# A minibinder for a methionine-rich site on a DUF2059 protein

Methionine is the signature residue of this site on a DUF2059 domain-containing protein from Oleiagrimonas. Its flexible, oily side chain recurs along the target's helices, facing a helical minibinder of 66 residues.

Target sequence: MKAFTASGMAAALIFSLATAGVAQAQPKQATPAQVRQLLEVTGSGKMMHGMMEQMNSRMSGFMQQALPCVPASYWNDFAGQKAEQDLIDKLVPIYQKHFTESDMAGLLKFYRTPLGQKVIHEMPETMRESMQIGQSWGKTRMQEMVAKLKKDGTITADGKCPATKSDAQSGGK

Starting binder: SAMELLKEFLKIYFRYQYGEELGELTDEEAREKVDFVKNGPPPSPELKAVFLFFLPPVEELIKMEE

Predicted starting complex, target first:
Amino acid sequence: MKAFTASGMAAALIFSLATAGVAQAQPKQATPAQVRQLLEVTGSGKMMHGMMEQMNSRMSGFMQQALPCVPASYWNDFAGQKAEQDLIDKLVPIYQKHFTESDMAGLLKFYRTPLGQKVIHEMPETMRESMQIGQSWGKTRMQEMVAKLKKDGTITADGKCPATKSDAQSGGK
Amino acid sequence: SAMELLKEFLKIYFRYQYGEELGELTDEEAREKVDFVKNGPPPSPELKAVFLFFLPPVEELIKMEE
Repeated sequence: MKAFTASGMAAALIFSLATAGVAQAQPKQATPAQVRQLLEVTGSGKMMHGMMEQMNSRMSGFMQQALPCVPASYWNDFAGQKAEQDLIDKLVPIYQKHFTESDMAGLLKFYRTPLGQKVIHEMPETMRESMQIGQSWGKTRMQEMVAKLKKDGTITADGKCPATKSDAQSGGK
Repeated sequence: SAMELLKEFLKIYFRYQYGEELGELTDEEAREKVDFVKNGPPPSPELKAVFLFFLPPVEELIKMEE
């Protein structure tokens, strides 16, 4: 490379190296190996396998009764070990899209702790119970509001607005 | 029947995803559970992906029962 004046070339090279350094600071995606380690440490891989195996067993039994002309091996091939591995392989890019290498390193470190393991084992029921509370309370609160609106005449017994503007305005007082 | 297979899949899903053993489901209850699975956020998206992977076999059974 041609050497220019010390200040001009040095400033341009320093700025270019600083820009290149900023570009190299772009976060790296999680690696496929890190994603597979996440599935292992969380127990997701073992649970996917158990669930696939049980669902394949039930599916195969029903399909063999419905289609006795189809050999049982065809249903095992549909949802067997290769199909399971292919499903896992299709999940890897999704995790790579959403997590950096640094993110995944932090997650793996956390999940390998006793507290991390507790989060993994307690989260399913916590999520289920929280969702049931939201659904139940939303239903109860809407039912109470609709009952009040019917009782005070704001809406009809059918749960609709009155057909005329004056009826709706009169309902106000 | 396709509804019976769906009920078996729901039992398996709830066991693995939530640690919950479902009892016998009516057809209406099974449809409600499918809606819950489809519309609710899962604790584990991987297990939801497994459940959804097995829905096409149920759809084929429905076609055969026409």

The structures and binding effects described here may be plausible, but all are computed and none is measured. Each mutant changes the binder and is compared with the baseline, the best design up to that point.

## The binder's periphery

Changing Gly23 to Glu, in a loop, raises predicted affinity. Neither residue holds a steady contact with the target. Elsewhere, binder Leu61 gains target Phe62, while Glu4 loses it and Met64 leaves target Leu67. These shifts offer no clear explanation, but Glu23 joins the baseline.

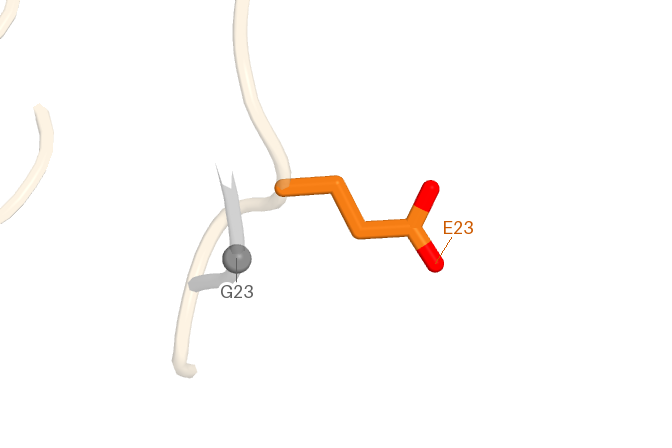
Gly23 to Glu, with no target residue near enough to draw; in close-ups, old side chains are gray, new ones orange and target residues blue. Only one of the repeated predictions is pictured each time, with dashes for its possible hydrogen bonds; only those that persist from model to model count as bonds in the text.

With Asp35 to Glu in helix 2, the mutant is predicted to bind far worse and cannot be reliably placed on the target. Asp35 has no lasting contact to lose, so the interface does not explain this.

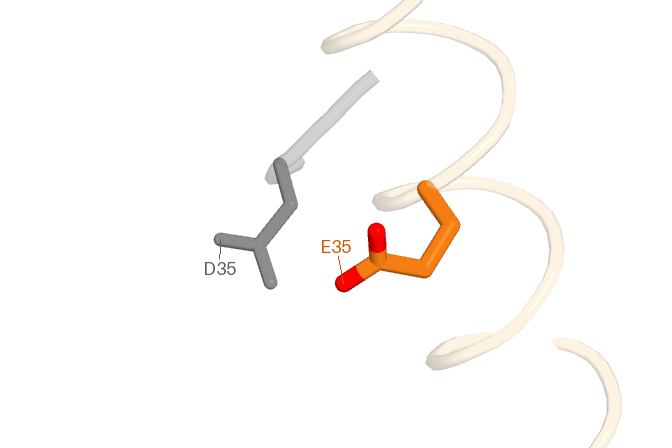
Asp35 to Glu, overlaid on the baseline pose, with no target residue in range.

## The methionine-rich face and its edges

Ile12 to Arg, in helix 1, makes predicted affinity fall steeply. Ile12 rests against target Gln54 and Met55, whereas the mutant has no dependable binding mode. A long, charged side chain probably suits this snug position poorly.

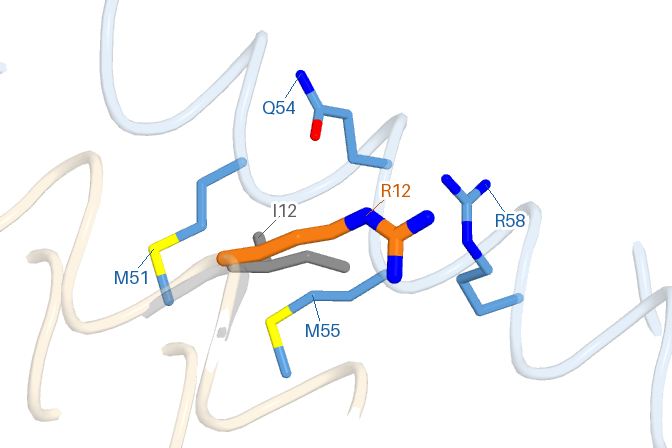
Ile12 to Arg, overlaid on the baseline pose near target Gln54, Met55 and Arg58.

Combining Phe9 to Arg, Ile12 to Val, Tyr18 to Leu and Phe54 to Gly gives what is expected to be a much weaker binder, of uncertain placement. Both phenylalanines cover target Met55 and Met59 in the baseline. Losing hydrophobic bulk is a likely cause, though no single change can be blamed.

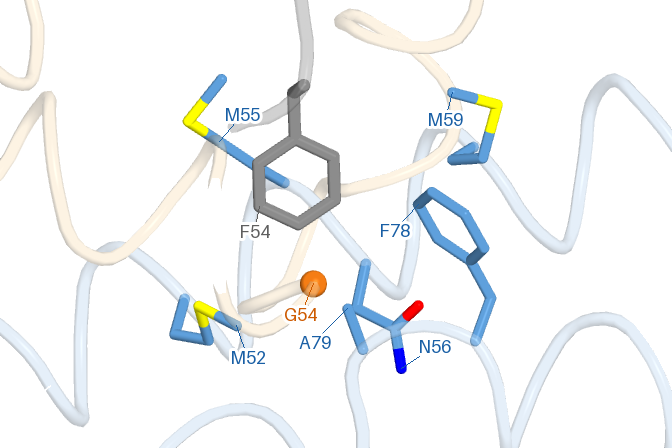
Phe54 to Gly, overlaid on the baseline pose near target Met52, Met55 and Met59.

Leu5 to Ile leaves predicted affinity about level. Leucine reaches target Arg58, Met59 and Phe62; isoleucine keeps only Phe62, which binder Ala2 now also meets. This end of helix 1 seems to tolerate some repacking, and Leu5 stays.

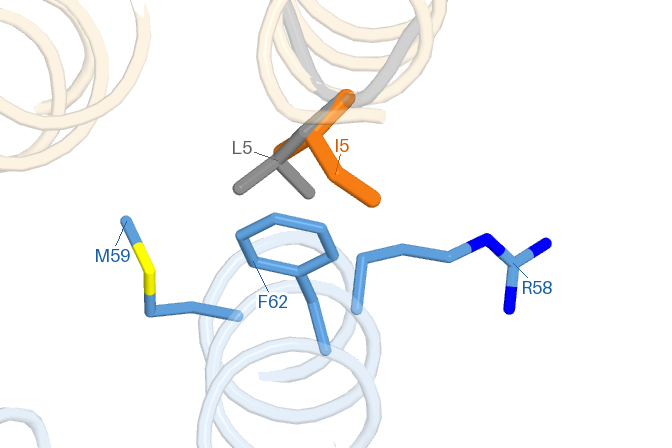
Leu5 to Ile beside target Arg58, Met59 and Phe62.

A mutant carrying Tyr13 to Ala is far inferior by the score. The tyrosine lies against target Met51, and without it no convincing complex emerges. Alanine is presumably too short to replace a ring against methionine.

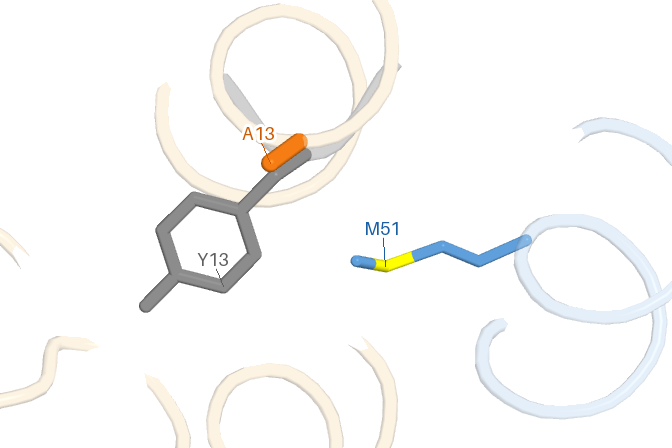
Tyr13 to Ala beside target Met51.

Predicted affinity drops sharply when Ser1 to Tyr, Glu46 to Val, Phe51 to Val and Leu61 to Met are made together. The placement becomes unreliable. In the baseline, helix 3's Glu46 nestles among target Leu39, Met48 and Leu91 and hydrogen-bonds to Tyr95. Valine cannot make that bond, which is one possible cause among several.

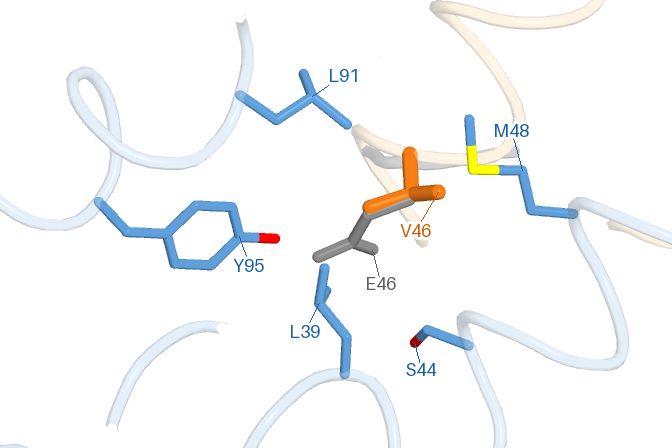
Glu46 to Val near target Leu39, Met48, Leu91 and Tyr95.

The set of Leu5 to Met, Glu8 to Asp, Tyr18 to Gln and Glu46 to Phe is predicted to bind much worse, with no trustworthy pose. Phenylalanine cannot keep the hydrogen bond to target Tyr95 either, and the shorter Asp8 may strain the salt bridge to target Arg58. Their effects cannot be separated.

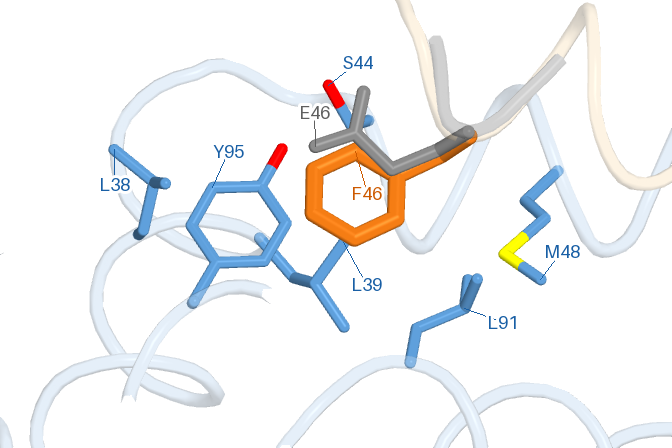
Glu46 to Phe near target Leu39, Met48, Leu91 and Tyr95.

Tyr13 to Lys is expected to make a far weaker binder, again with an unresolved position. Lysine has length but no ring to lay against target Met51. Together with the alanine result, this suggests a need for a broad, uncharged side chain.

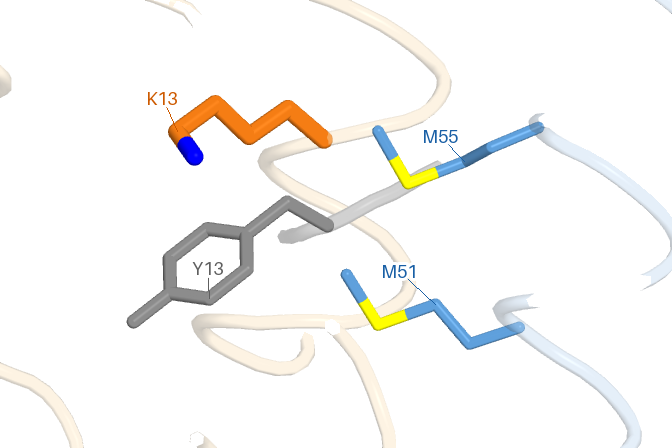
Tyr13 to Lys, overlaid on the baseline pose near target Met51 and Met55.

After Phe54 to Asn, predicted affinity falls a long way and the docking is uncertain. From helix 3, Phe54 spans target Met52, Met55, Asn56, Met59 and Ala79. A small polar amide is probably a poor match for that largely oily patch.

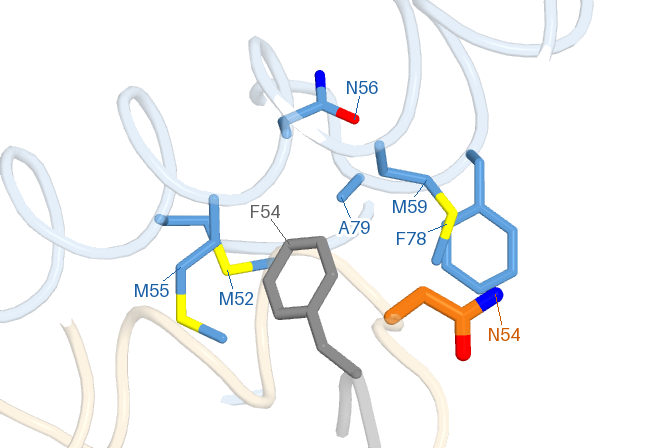
Phe54 to Asn, overlaid on the baseline pose near target Met52, Met55 and Met59.

Together, Tyr16 to Lys, Phe36 to Leu, Glu46 to Gln and Phe51 to Trp are far inferior by the score and yield no reliable complex. Baseline Tyr16 lies along target Met47, Gly50, Met51 and Gln54, hydrogen-bonding to Gln54 and the Gly50 backbone. Its loss may matter, as may neutralizing Glu46 or enlarging Phe51.

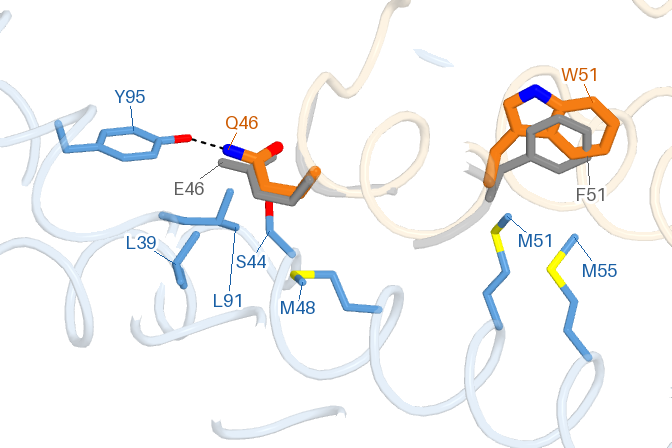
Glu46 to Gln and Phe51 to Trp, with target Met48, Met51, Met55 and Tyr95.

## The start of helix 1

The mutant with Ala2 to Asp is predicted to bind far worse, and its pose is in doubt. Ala2 only grazes target Phe62. A charge beside that ring could be unwelcome, but so light a contact hardly explains the size of the effect.

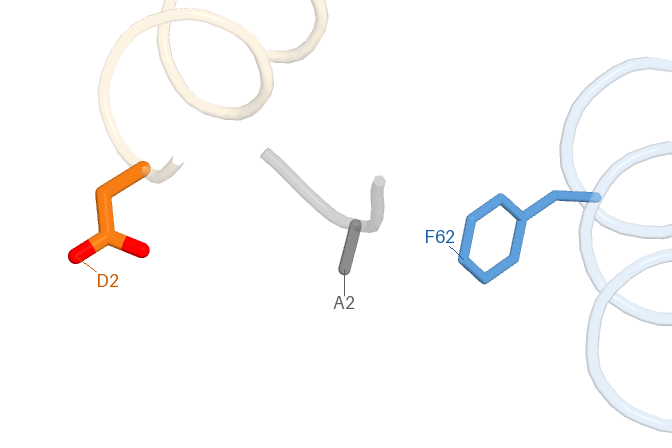
Ala2 to Asp, overlaid on the baseline pose beside target Phe62.

## Around target Gln54, Tyr95 and Met55

Arg15 to Ile, Tyr16 to Lys, Glu46 to Asp and Phe51 to Tyr jointly lower predicted affinity. Ile15 gives up arginine's hydrogen bond to target Gln54. Lys16 still bonds to Gln54 and touches Met51, but loses Met47 and Gly50. Asp46 keeps target Tyr95 and Met48 and adds a hydrogen bond to Ser44, yet no longer reaches Leu39 or Leu91. Tyr51 settles against target Met55, while binder Tyr18 and Glu20 lose target Arg128. The losses appear to outweigh the gains.

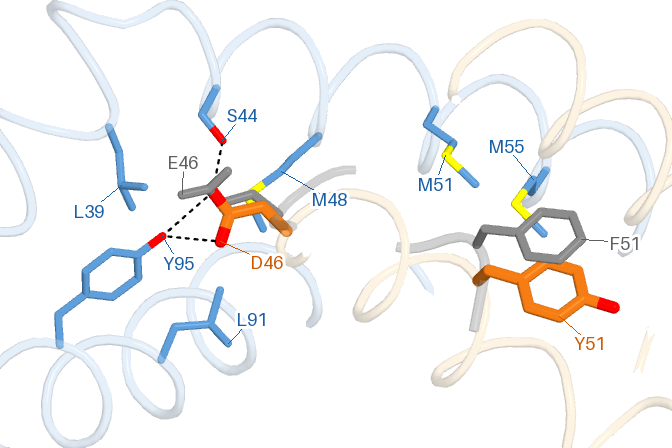
Glu46 to Asp and Phe51 to Tyr, with target Ser44, Met55 and Tyr95.

A mutant with Tyr18 to Phe, Glu46 to Asp, Leu47 to Ile and Phe54 to Ile is expected to be a weaker binder. Phe18 keeps target Met131 but drops Arg128, and Asp46 makes the same trade as before. Ile47 preserves leucine's contacts with target Met47, Met48 and Met51, while Ile54 reaches only Met55 and Phe78. Thinner packing overall may be responsible. Both Asp46 mutants retain a defined pose, hinting that an acid suits this position.

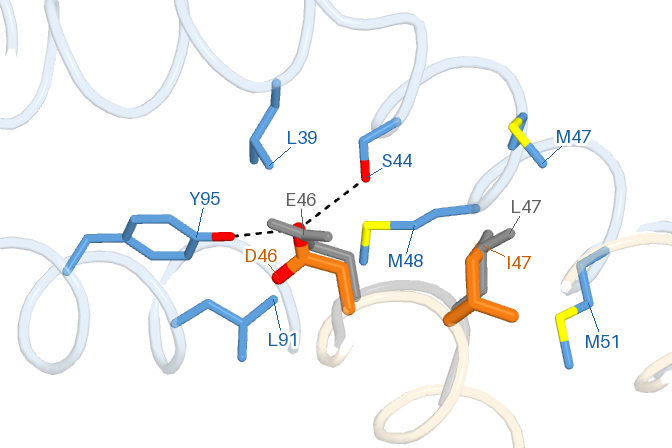
Glu46 to Asp and Leu47 to Ile, with target Met47, Met48, Met51 and Tyr95.

Predicted affinity falls heavily with Tyr16 to Val, Tyr18 to Ile, Leu47 to Trp and Phe51 to Ile, and no binding mode is secure. Valine cannot supply Tyr16's side-chain hydrogen bonding, and tryptophan may crowd the target methionines around Leu47. Neither idea is tested alone.

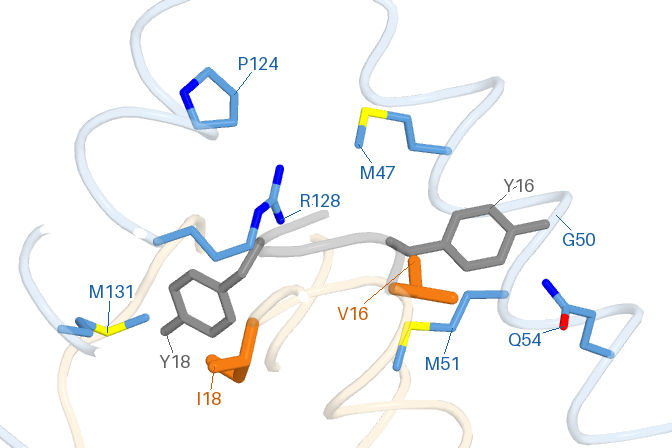
Tyr16 to Val and Tyr18 to Ile, with target Met51, Gln54, Arg128 and Met131.

Phe54 to Tyr is far inferior by the score. It adds only a hydroxyl, yet the complex is no longer modelled with confidence. As asparagine also fares badly, the patch around target Met52 and Met55 seems to disfavor polar groups, even on a ring.

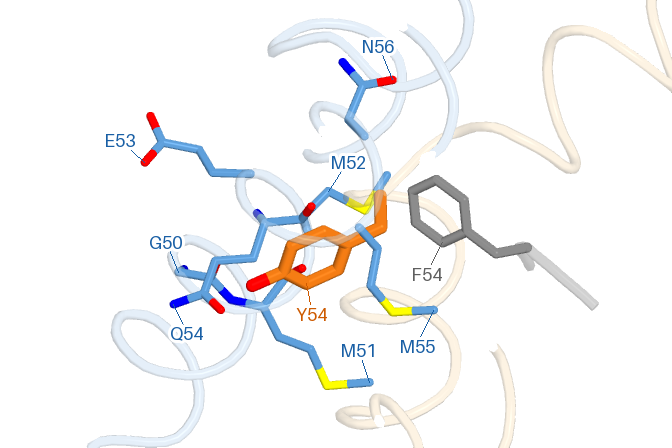
Phe54 to Tyr, overlaid on the baseline pose near target Met52, Met55 and Asn56.

## The loop before helix 3 and the aromatic core

With Pro43 to Ile, the mutant is predicted to bind better. In the baseline, this loop proline touches target Met127; isoleucine extends to Met123 and Pro124 too. The wider hydrophobic contact plausibly helps, and Ile43 is carried forward.

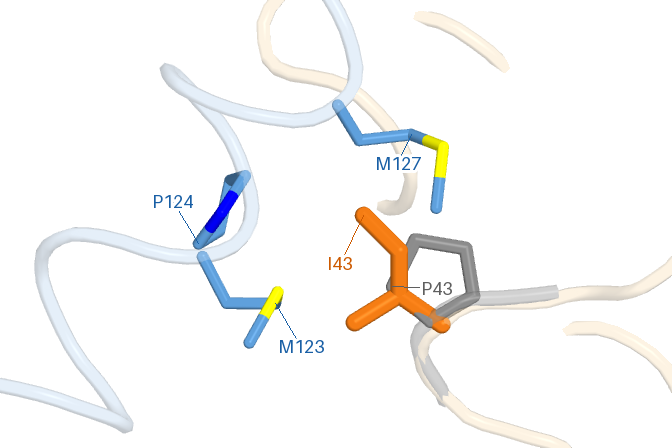
Pro43 to Ile beside target Met123, Pro124 and Met127.

Phe9 to Leu, in helix 1, brings a large fall in predicted affinity. Leucine keeps target Met55 but misses Met59. Binder Phe51 and Val58 pick up contacts with Met55 and Met59 respectively, apparently without replacing a ring that bridges both.

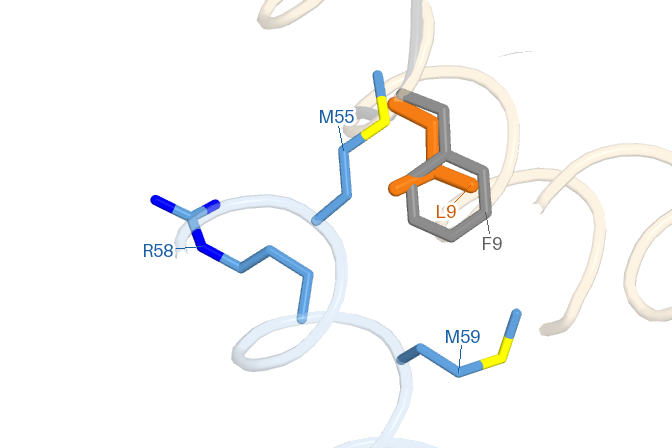
Phe9 to Leu beside target Met55, Arg58 and Met59.

Gln17 to Ala, Lys38 to Arg, Pro42 to Ser and Ile43 to Pro together give what is expected to be a stronger binder, which becomes the baseline. Position 17 only brushes target Pro124 either way, positions 38 and 42 make no steady contact, and the restored proline retains just Met127. The contacts do not explain the gain, and no one change can take the credit.

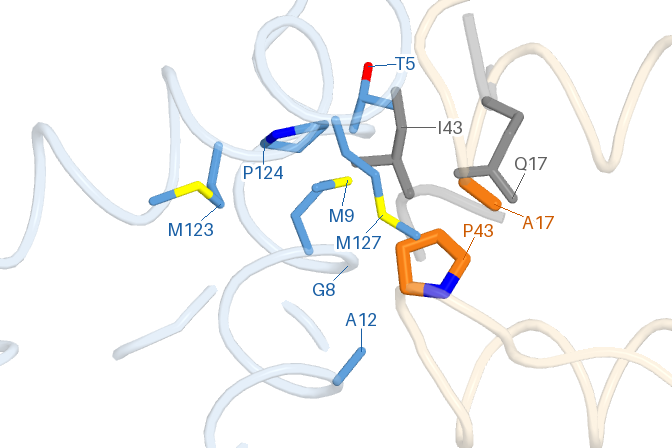
Ile43 to Pro and Gln17 to Ala, with target Met123, Pro124 and Met127.

## What the target wants

That mutant is the best overall, with a confidently modelled interface, and is predicted to bind far better than the start. It differs from the start by Gln17 to Ala, Gly23 to Glu, Lys38 to Arg and Pro42 to Ser.

Final binder: SAMELLKEFLKIYFRYAYGEELEELTDEEAREKVDFVRNGPSPSPELKAVFLFFLPPVEELIKMEE

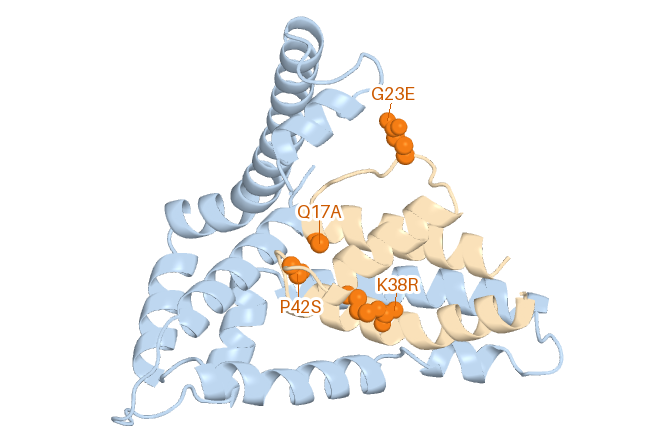
The final complex, with the target pale blue, the binder pale orange and side chains that differ from the start as orange spheres.

The predictions favor hydrophobic cover over the target's methionines. The clearest evidence is for binder Phe9, Ile12, Tyr13 and Phe54, with Leu47, Val50 and Phe53 completing the modelled core. Around it, the favored design places Glu46 against target Tyr95, Arg15 and Tyr16 against Gln54, and Glu8 against Arg58, although these are changed only in combinations. Binder position 5 accepts leucine or isoleucine, and position 43 accepts proline or isoleucine.

The predictions argue against shrinking the core rings, adding charge at binder positions 2, 12 or 13, or putting a polar group at 54. The lasting gains come from positions with little or no target contact, but so does the steep predicted loss with Asp35 to Glu. They therefore favor preserving the core and testing even mild peripheral changes with care.